User: The target is a tetratricopeptide repeat-containing protein from Halovenus.

Target sequence: MSHDSPPDVTAVLGQLLSAGQQAAEDGDTETALSTVESAERVISNKVPNEHERKRLLHGCQRVRAHLGPDGTGDGAVAAEYLAAMERQVGEE

Starting minibinder: PSIEEVRARVRAGSLEAVEALIAELREEGMSREALSPLERIAAILWGDAEEPDGPAGPEGVSPESRARIEALLEEFVAVVRAEAQ

This is the structural model for those sequences.
């Protein structure tokens, strides 16, 4: 078995990523970014597997690039990344 | 790059190729909004990568993702044609 995240961490990340995806799809950029910031903290502090942590943080960086002040605010792009991240967390 | 060239590069199924295409089109002056369908394609390819840190090759793209990519590619072509007029 690889370095799987604890079940409670997986549940929290799943909820954050799902909420972020919904906010992004709804065009609520502020909520989506806030949720990503929360997810980043959980990923950085609680995900033990280095490859999973790096990949999830990379996904967060892409969401920030699209929703941040220099991005288009494109919620559909952000939601795609968040959905993929949620699947990654669920597969662990 | 021409529309046919865009199709070929997207259909190769490489995240790196799509990212290079986006960068080229941005340097040619295409707006970030017009590039949105290609950015969504890149996100799909990112999510389908089997390796944690590697790009997906053509064989790493699921049939479901391929269908979504084709739909987005046609969306992009439509945007480009609307803006070119």
């Amino acid at each position: 078995m690889s370095h799987d995240s604890p079940p409670d961490v997986t549940a929290v990340l799943g909820q954050l990523l799902s909420a972020g995806q919904q906010a992004a799809e709804d065009g609520d950029t502020e909520t989506a970014l806030s949720t990503v910031e929360s997810a980043e903290r959980v990923i950085s502090n609680k995900v033990p597997n280095e490859h999973e942590r790096k990949r999830l943080l990379h996904g967060c960086q892409r969401v920030r690039a699209h929703l941040g002040p220099d991005g288009t605010g494109d919620g559909a792009v952000a939601a795609e990344y968040l959905a993929a991240m949620e699947r990654q967390v669920g597969e662990e | 790059p021409s529309i046919e060239e865009v199709r070929a590069r997207v259909r190769a199924g490489s995240l790196e190729a799509v990212e290079a295409l986006i960068a080229e089109l941005r340097e040619e002056g295409m707006s970030r909004e017009a590039l949105s369908p290609l950015e969504r394609i890149a996100a799909i390819l990112w999510g389908d990568a089997e390796e944690p840190d590697g790009p997906a090759g053509p064989e790493g793209v699921s049939p479901e993702s391929r269908a979504r990519i084709e739909a987005l590619l046609e969306e992009f072509v439509a945007v480009v044609r609307a803006e070119a007029q």

All structures and binding effects here are predicted by computer rather than measured.

The first trial mutates the binder with S14→D/A42→E/V79→R. A42 grazes target Y81, and the others have no lasting contact. What happens?

Expert: The set is predicted to be tolerated, without gain, so the start remains the working design. Binder E42 forms a salt bridge with target R62, while D14 and R79 stay unengaged. Other salt bridges appear, but binder E39 nears the like-charged target D74 and binder R32 loses its contacts, so the effects may cancel.

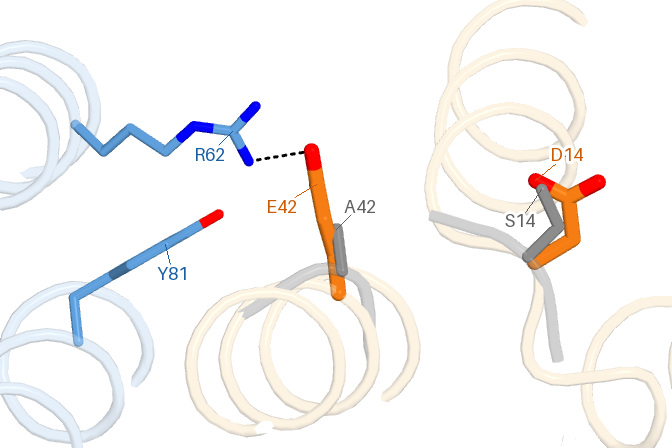
A42→E and S14→D beside target R62 and Y81, with old side chains gray, new ones orange and target residues blue. Only one of the repeated predictions is pictured each time, with dashes for its possible hydrogen bonds; the text counts only contacts that most of the models share.

User: What about E33→S/E39→F/G47→I? E33 has no partner, E39 rests against target H66 and V77, and the G47 backbone hydrogen-bonds to target R55.

Expert: This is predicted to impair binding severely. No reliable pose emerges, so the new contacts are unknown. Branched isoleucine may not fit where glycine approaches the target, but phenylalanine could also be responsible.

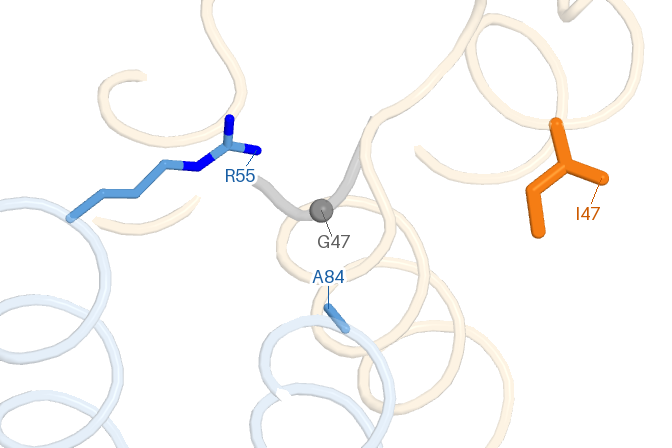
G47→I overlaid on the working design's pose, with target R55 and A84.

User: Next is R32→H/E33→H/R68→E. R32 touches target T72 and hydrogen-bonds to the target's D70 backbone, E33 is free, and R68 pairs with target E80.

Expert: The variant is a poorer predicted binder. H32 keeps only the T72 contact, and H33 finds none. E68 puts a negative charge near target E80, probably turning attraction into repulsion.

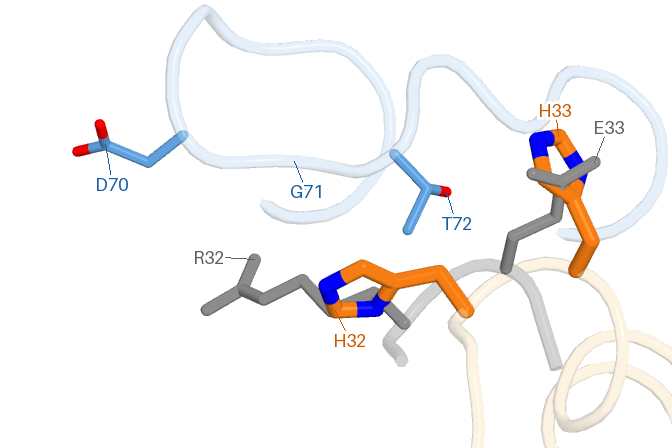
R32→H and E33→H with target D70, G71 and T72.

User: How does S36→F/R40→L/A42→F fare? Along the binder's third helix, S36 hydrogen-bonds to target D74, R40 lies against target A76 and V77, and A42 brushes target Y81.

Expert: It is predicted to be harmless, though no better. F36 covers target D74, A76 and V77, L40 preserves the arginine's packing, and F42 meets target R62. Added nonpolar contact may compensate for the lost hydrogen bond.

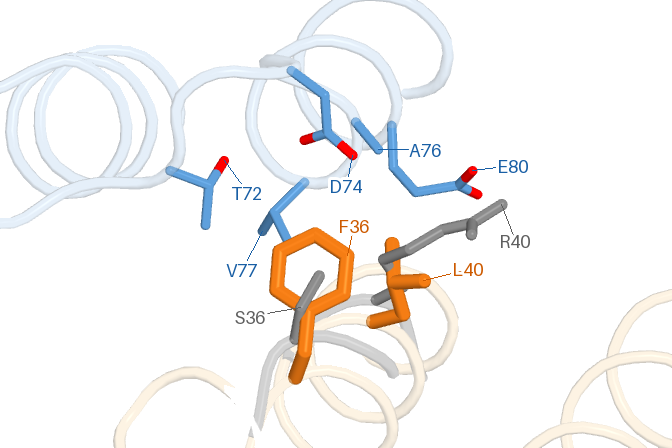
S36→F and R40→L with target D74, A76, V77 and E80.

User: And A42→F/A43→E/R68→H? A42 skims target Y81, A43 sits against target E80 and Y81, and R68 forms a salt bridge with that E80.

Expert: This combination is predicted to be very damaging, with no dependable pose. F42 is tolerated in the previous trial, which points toward the other mutations. They plausibly push an acid against target E80 while removing its positive partner.

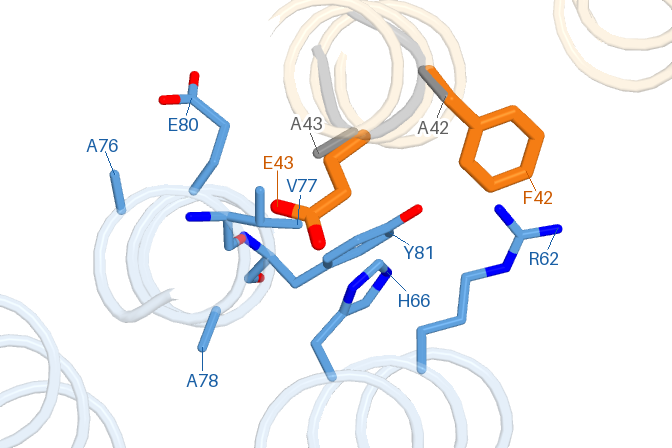
A43→E and A42→F overlaid on the working design's pose, with target R62, V77, E80 and Y81.

User: What follows from R32→G/W46→F/G47→S? R32 contacts target D70 and T72. W46 nestles among target R55, H58, G59, R62, Y81, A84 and M85, hydrogen-bonding to H58. The W46 and G47 backbones both bond to R55.

Expert: The result is inferior by the score. F46 occupies the same pocket without the H58 bond or R62 contact, S47 bonds to target R87 instead of R55, and G32 hardly reaches T72. The smaller ring may fill the pocket less well, though its effect is not isolated.

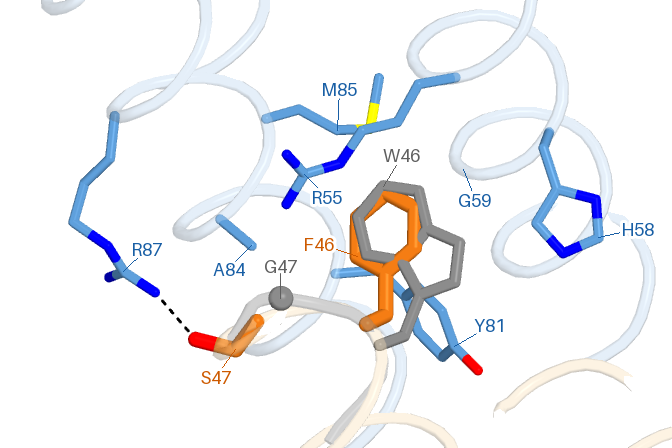
W46→F and G47→S with target R55, H58, Y81, M85 and R87.

User: Consider E19→S/G47→Q/E51→D. E19 makes a salt bridge with target R62, G47 bonds through its backbone to target R55, and E51 grazes R55.

Expert: It is a far poorer predicted binder and cannot be placed with confidence. Every replacement of G47 so far accompanies a setback, suggesting that this helix end needs glycine's small size or flexibility. Losing the salt bridge may contribute.

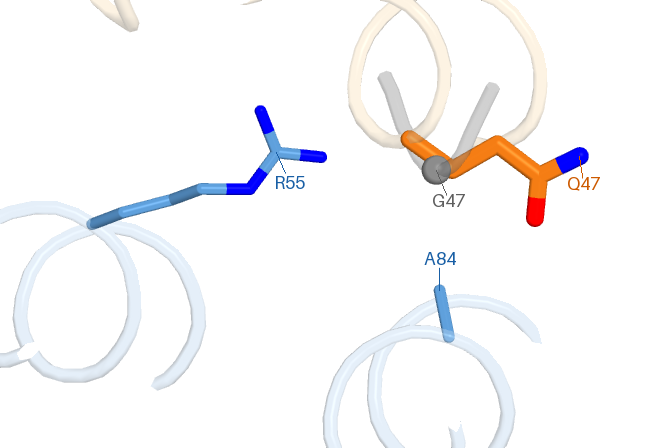
G47→Q with target R55 and A84.

User: What of E19→Y/R32→K/A43→E? E19 pairs with target R62, R32 reaches target D70 and T72, and A43 lies against target E80 and Y81.

Expert: These mutations are predicted to be harmful. The binder adopts a different pose, with Y19 against target E80 and Y81, E43 just reaching target R87, and K32 unengaged. Glutamate may be too large and too negative for the alanine's site.

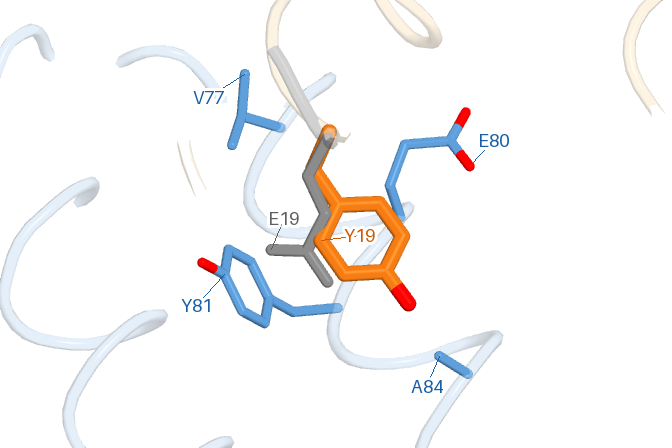
E19→Y with target V77, E80, Y81 and A84, the old binder overlaid on the new pose.

User: The next trial is P37→Y/E50→T/E70→R. None of these residues touches the target consistently.

Expert: This is predicted to improve binding, and it becomes the working design. The T50 backbone hydrogen-bonds to target H51, while Y37 and R70 make no lasting contact. Binder R40 gains a salt bridge with target E80, although binder R32 and W46 lose their hydrogen bonds. Removing proline might steady the third helix, but no single mutation can be credited.

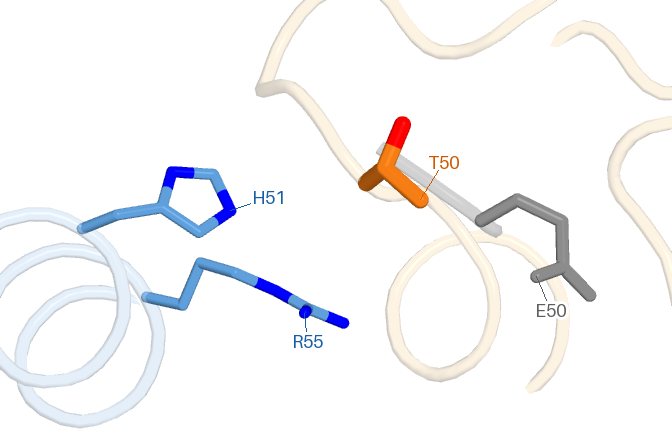
E50→T with target H51 and R55.

User: On that design, what does E39→L/A42→K/P52→L do? E39 leans on target H66 and V77, A42 brushes target Y81, and the loop residue P52 has no partner.

Expert: The mutations are predicted to be tolerated, without benefit, and are not kept. L39 retains both contacts, L52 reaches target R55 and H58, and K42 sits near target R62. Repulsion between those last two positive charges may offset the added packing.

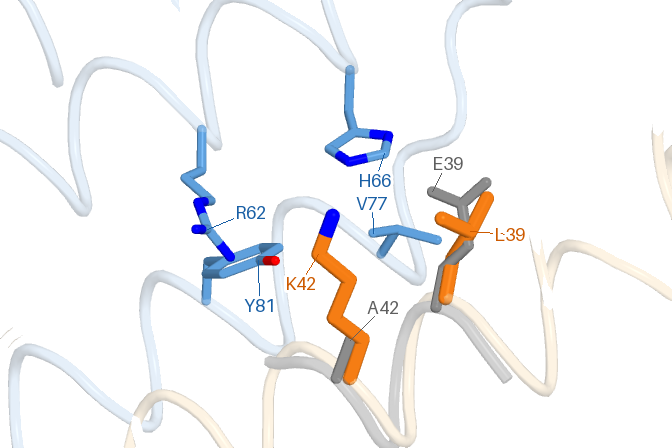
E39→L and A42→K with target R62, H66, V77 and Y81.

User: How about E19→Y/I44→H/S65→W? E19 now lacks a stable contact, I44 rests against target E80, and S65 skims target R87.

Expert: They are predicted to impair binding greatly, leaving no trustworthy pose. The rings of H44 and W65 could crowd the target helix bearing E80 and R87, but the cause is unresolved.

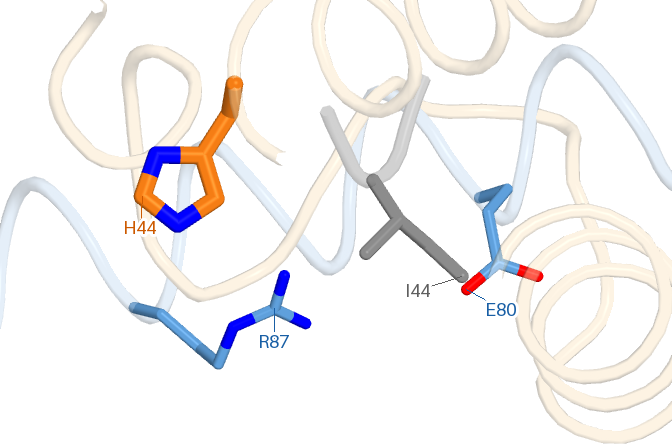
I44→H overlaid on the working design's pose, with target E80 and R87.

User: And E19→Q/R32→Q/E39→A? E19 is unengaged, R32 touches target T72, and E39 spans target H66 and V77.

Expert: By the score, this is far inferior. Q19 grazes target R62, Q32 still touches T72, and A39 keeps V77 but loses H66. Position 39 may need more reach than alanine offers, though these modest changes hardly explain so large a drop.

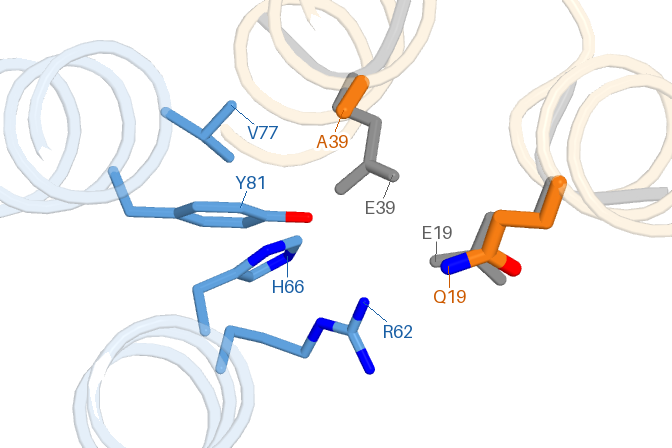
E39→A and E19→Q with target R62, H66, V77 and Y81.

User: What happens with R32→N/A43→S/R68→H? R32 meets target T72, A43 sits against target E80 and Y81, and R68 pairs with that E80.

Expert: The set is predicted to be highly damaging. S43 gains hydrogen bonds to E80 and Y81, but H68 loses the salt bridge and N32 scarcely reaches T72. Binder S36, R40 and I44 also lose contacts. The new bonds apparently cannot repay these losses.

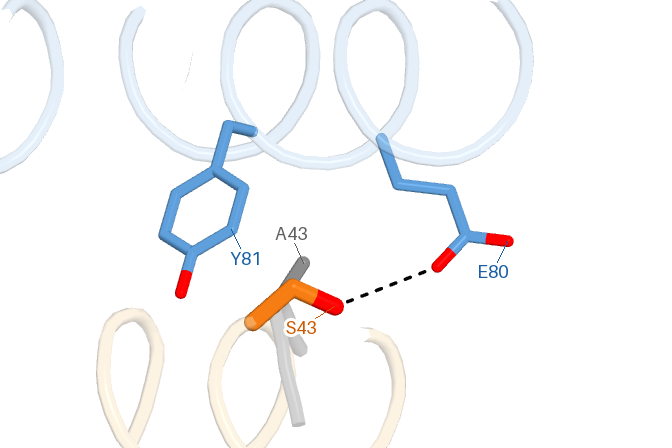
A43→S with target E80 and Y81.

User: Next comes G13→Y/A42→K/P52→L. G13 and P52 lie in loops without target partners, and A42 grazes target Y81.

Expert: This is predicted to be advantageous, and all three mutations enter the working design. L52 settles against target H58, and binder W46 regains its hydrogen bond to that histidine. K42 again lies near the like-charged target R62, and Y13 makes no lasting contact. Since K42 and L52 bring no gain alongside L39, either Y13 or keeping E39 seems to matter, but the contacts do not show why.

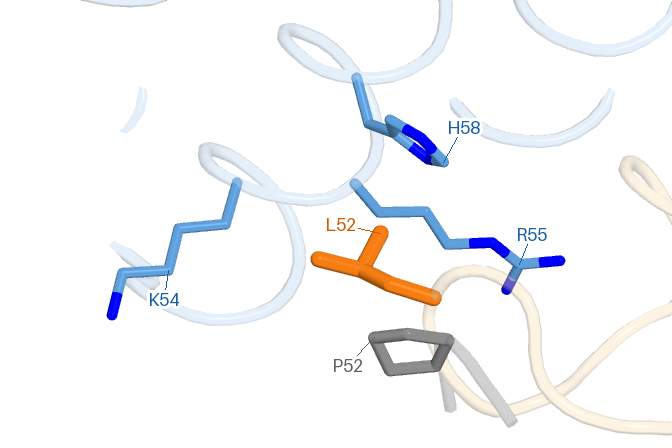
P52→L with target K54, R55 and H58.

User: What about I44→V/W46→A/D53→Y? I44 touches target E80, W46 fills its pocket, which now includes target Q88, and D53 is free.

Expert: The variant is a much poorer predicted binder. V44 still touches E80 and Y53 has no partner, while A46 only brushes target Y81. Emptying the tryptophan's pocket is the likeliest cause, since a methyl group cannot replace that broad ring.

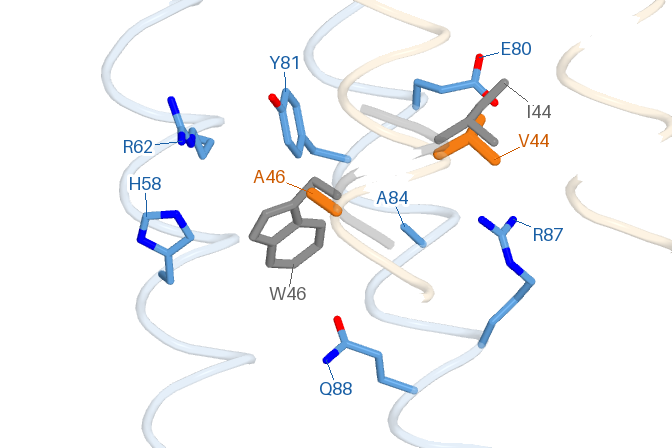
W46→A and I44→V with target H58, R62, E80, Y81, A84 and Q88.

User: How does L15→Q/K42→L/L52→D compare? L15 and K42 are both near target R62, and L52 rests on target H58.

Expert: It is predicted to be very harmful, and no convincing pose is found. Aspartate probably forfeits the leucine's packing, and glutamine might unsettle the binder's second helix. Removing the like charge near R62 does not rescue the combination.

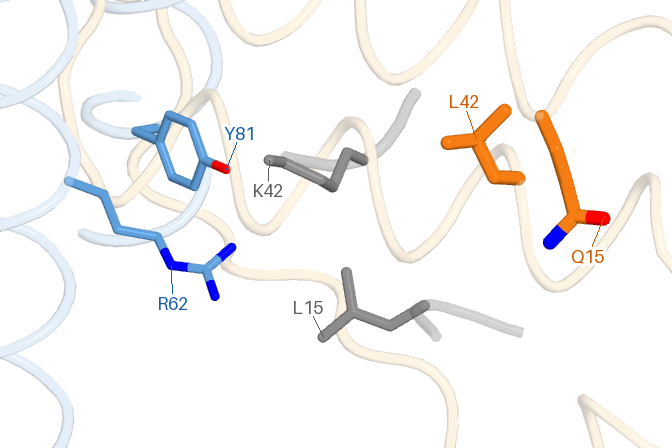
K42→L and L15→Q overlaid on the working design's pose, with target R62 and Y81.

User: And A17→G/E39→L/G57→S? Only E39 steadily contacts the target, at H66 and V77.

Expert: Predicted binding is essentially unchanged, so the working design stays. L39 makes the same contacts, while G17 and S57 make none. This again suggests that packing matters more than charge at position 39.

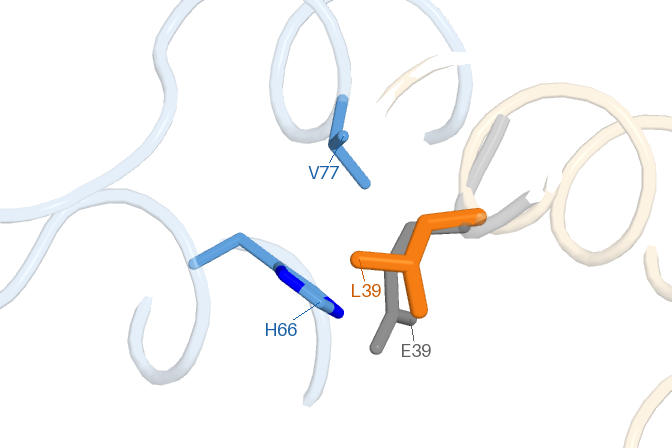
E39→L with target H66 and V77.

User: What does E19→Y/A43→I/R68→E do? E19 once more pairs with target R62, A43 lies against target E80 and Y81, and R68 pairs with that E80.

Expert: It is predicted to impair binding sharply, with no credible pose. Neither salt bridge can persist, and isoleucine may overfill the alanine's space. Any of these could contribute.

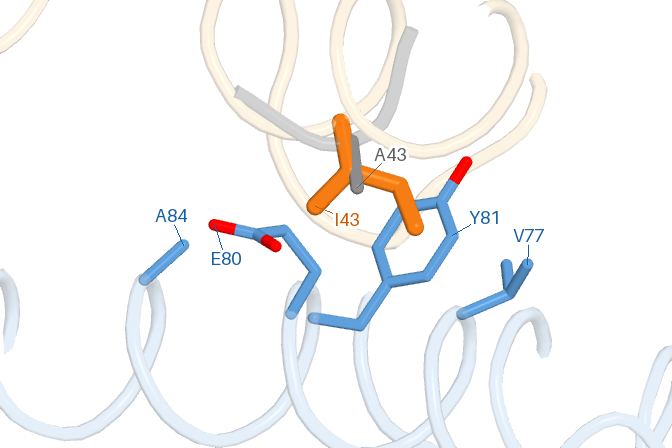
A43→I overlaid on the working design's pose, with target V77, E80, Y81 and A84.

User: Which design is best overall, and what does this target want?

Expert: The best carries P37→Y/E50→T/E70→R and G13→Y/A42→K/P52→L. It is a far better predicted binder than the start, with a confidently modelled interface.

Final sequence: PSIEEVRARVRAYSLEAVEALIAELREEGMSREALSYLERIKAILWGDATELDGPAGPEGVSPESRARIRALLEEFVAVVRAEAQ

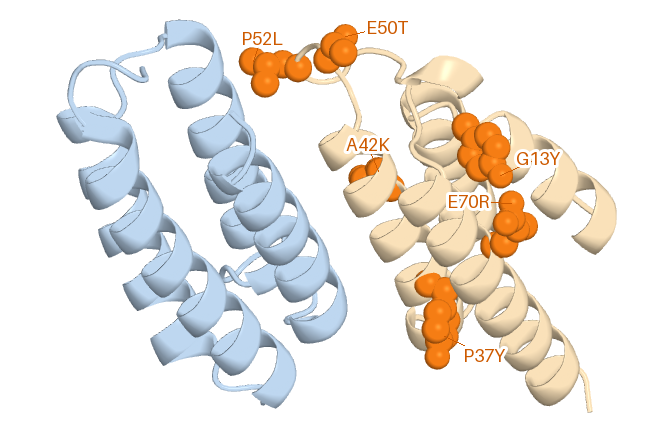
The final complex, with the target pale blue, the binder pale orange and side chains that differ from the start as orange spheres.

The predictions favor an interface carried by the binder's third helix, although grouped mutations make each preference an inference. Tryptophan at 46 fills the pocket around target H58, Y81 and M85, and glycine at 47 brings the backbone to target R55. Position 43 suits a small alanine against target E80 and Y81, while arginines at 40 and 68 complement E80's charge. Position 39 accepts glutamate or leucine across target H66 and V77. In the following loop, T50 and L52 extend the interface to target H51 and H58, and binder E19, on the second helix, pairs with target R62.

The predictions argue against shrinking W46, giving G47 a side chain, making A43 larger or polar, cutting E39 to alanine, or removing the positive charge of binder R68.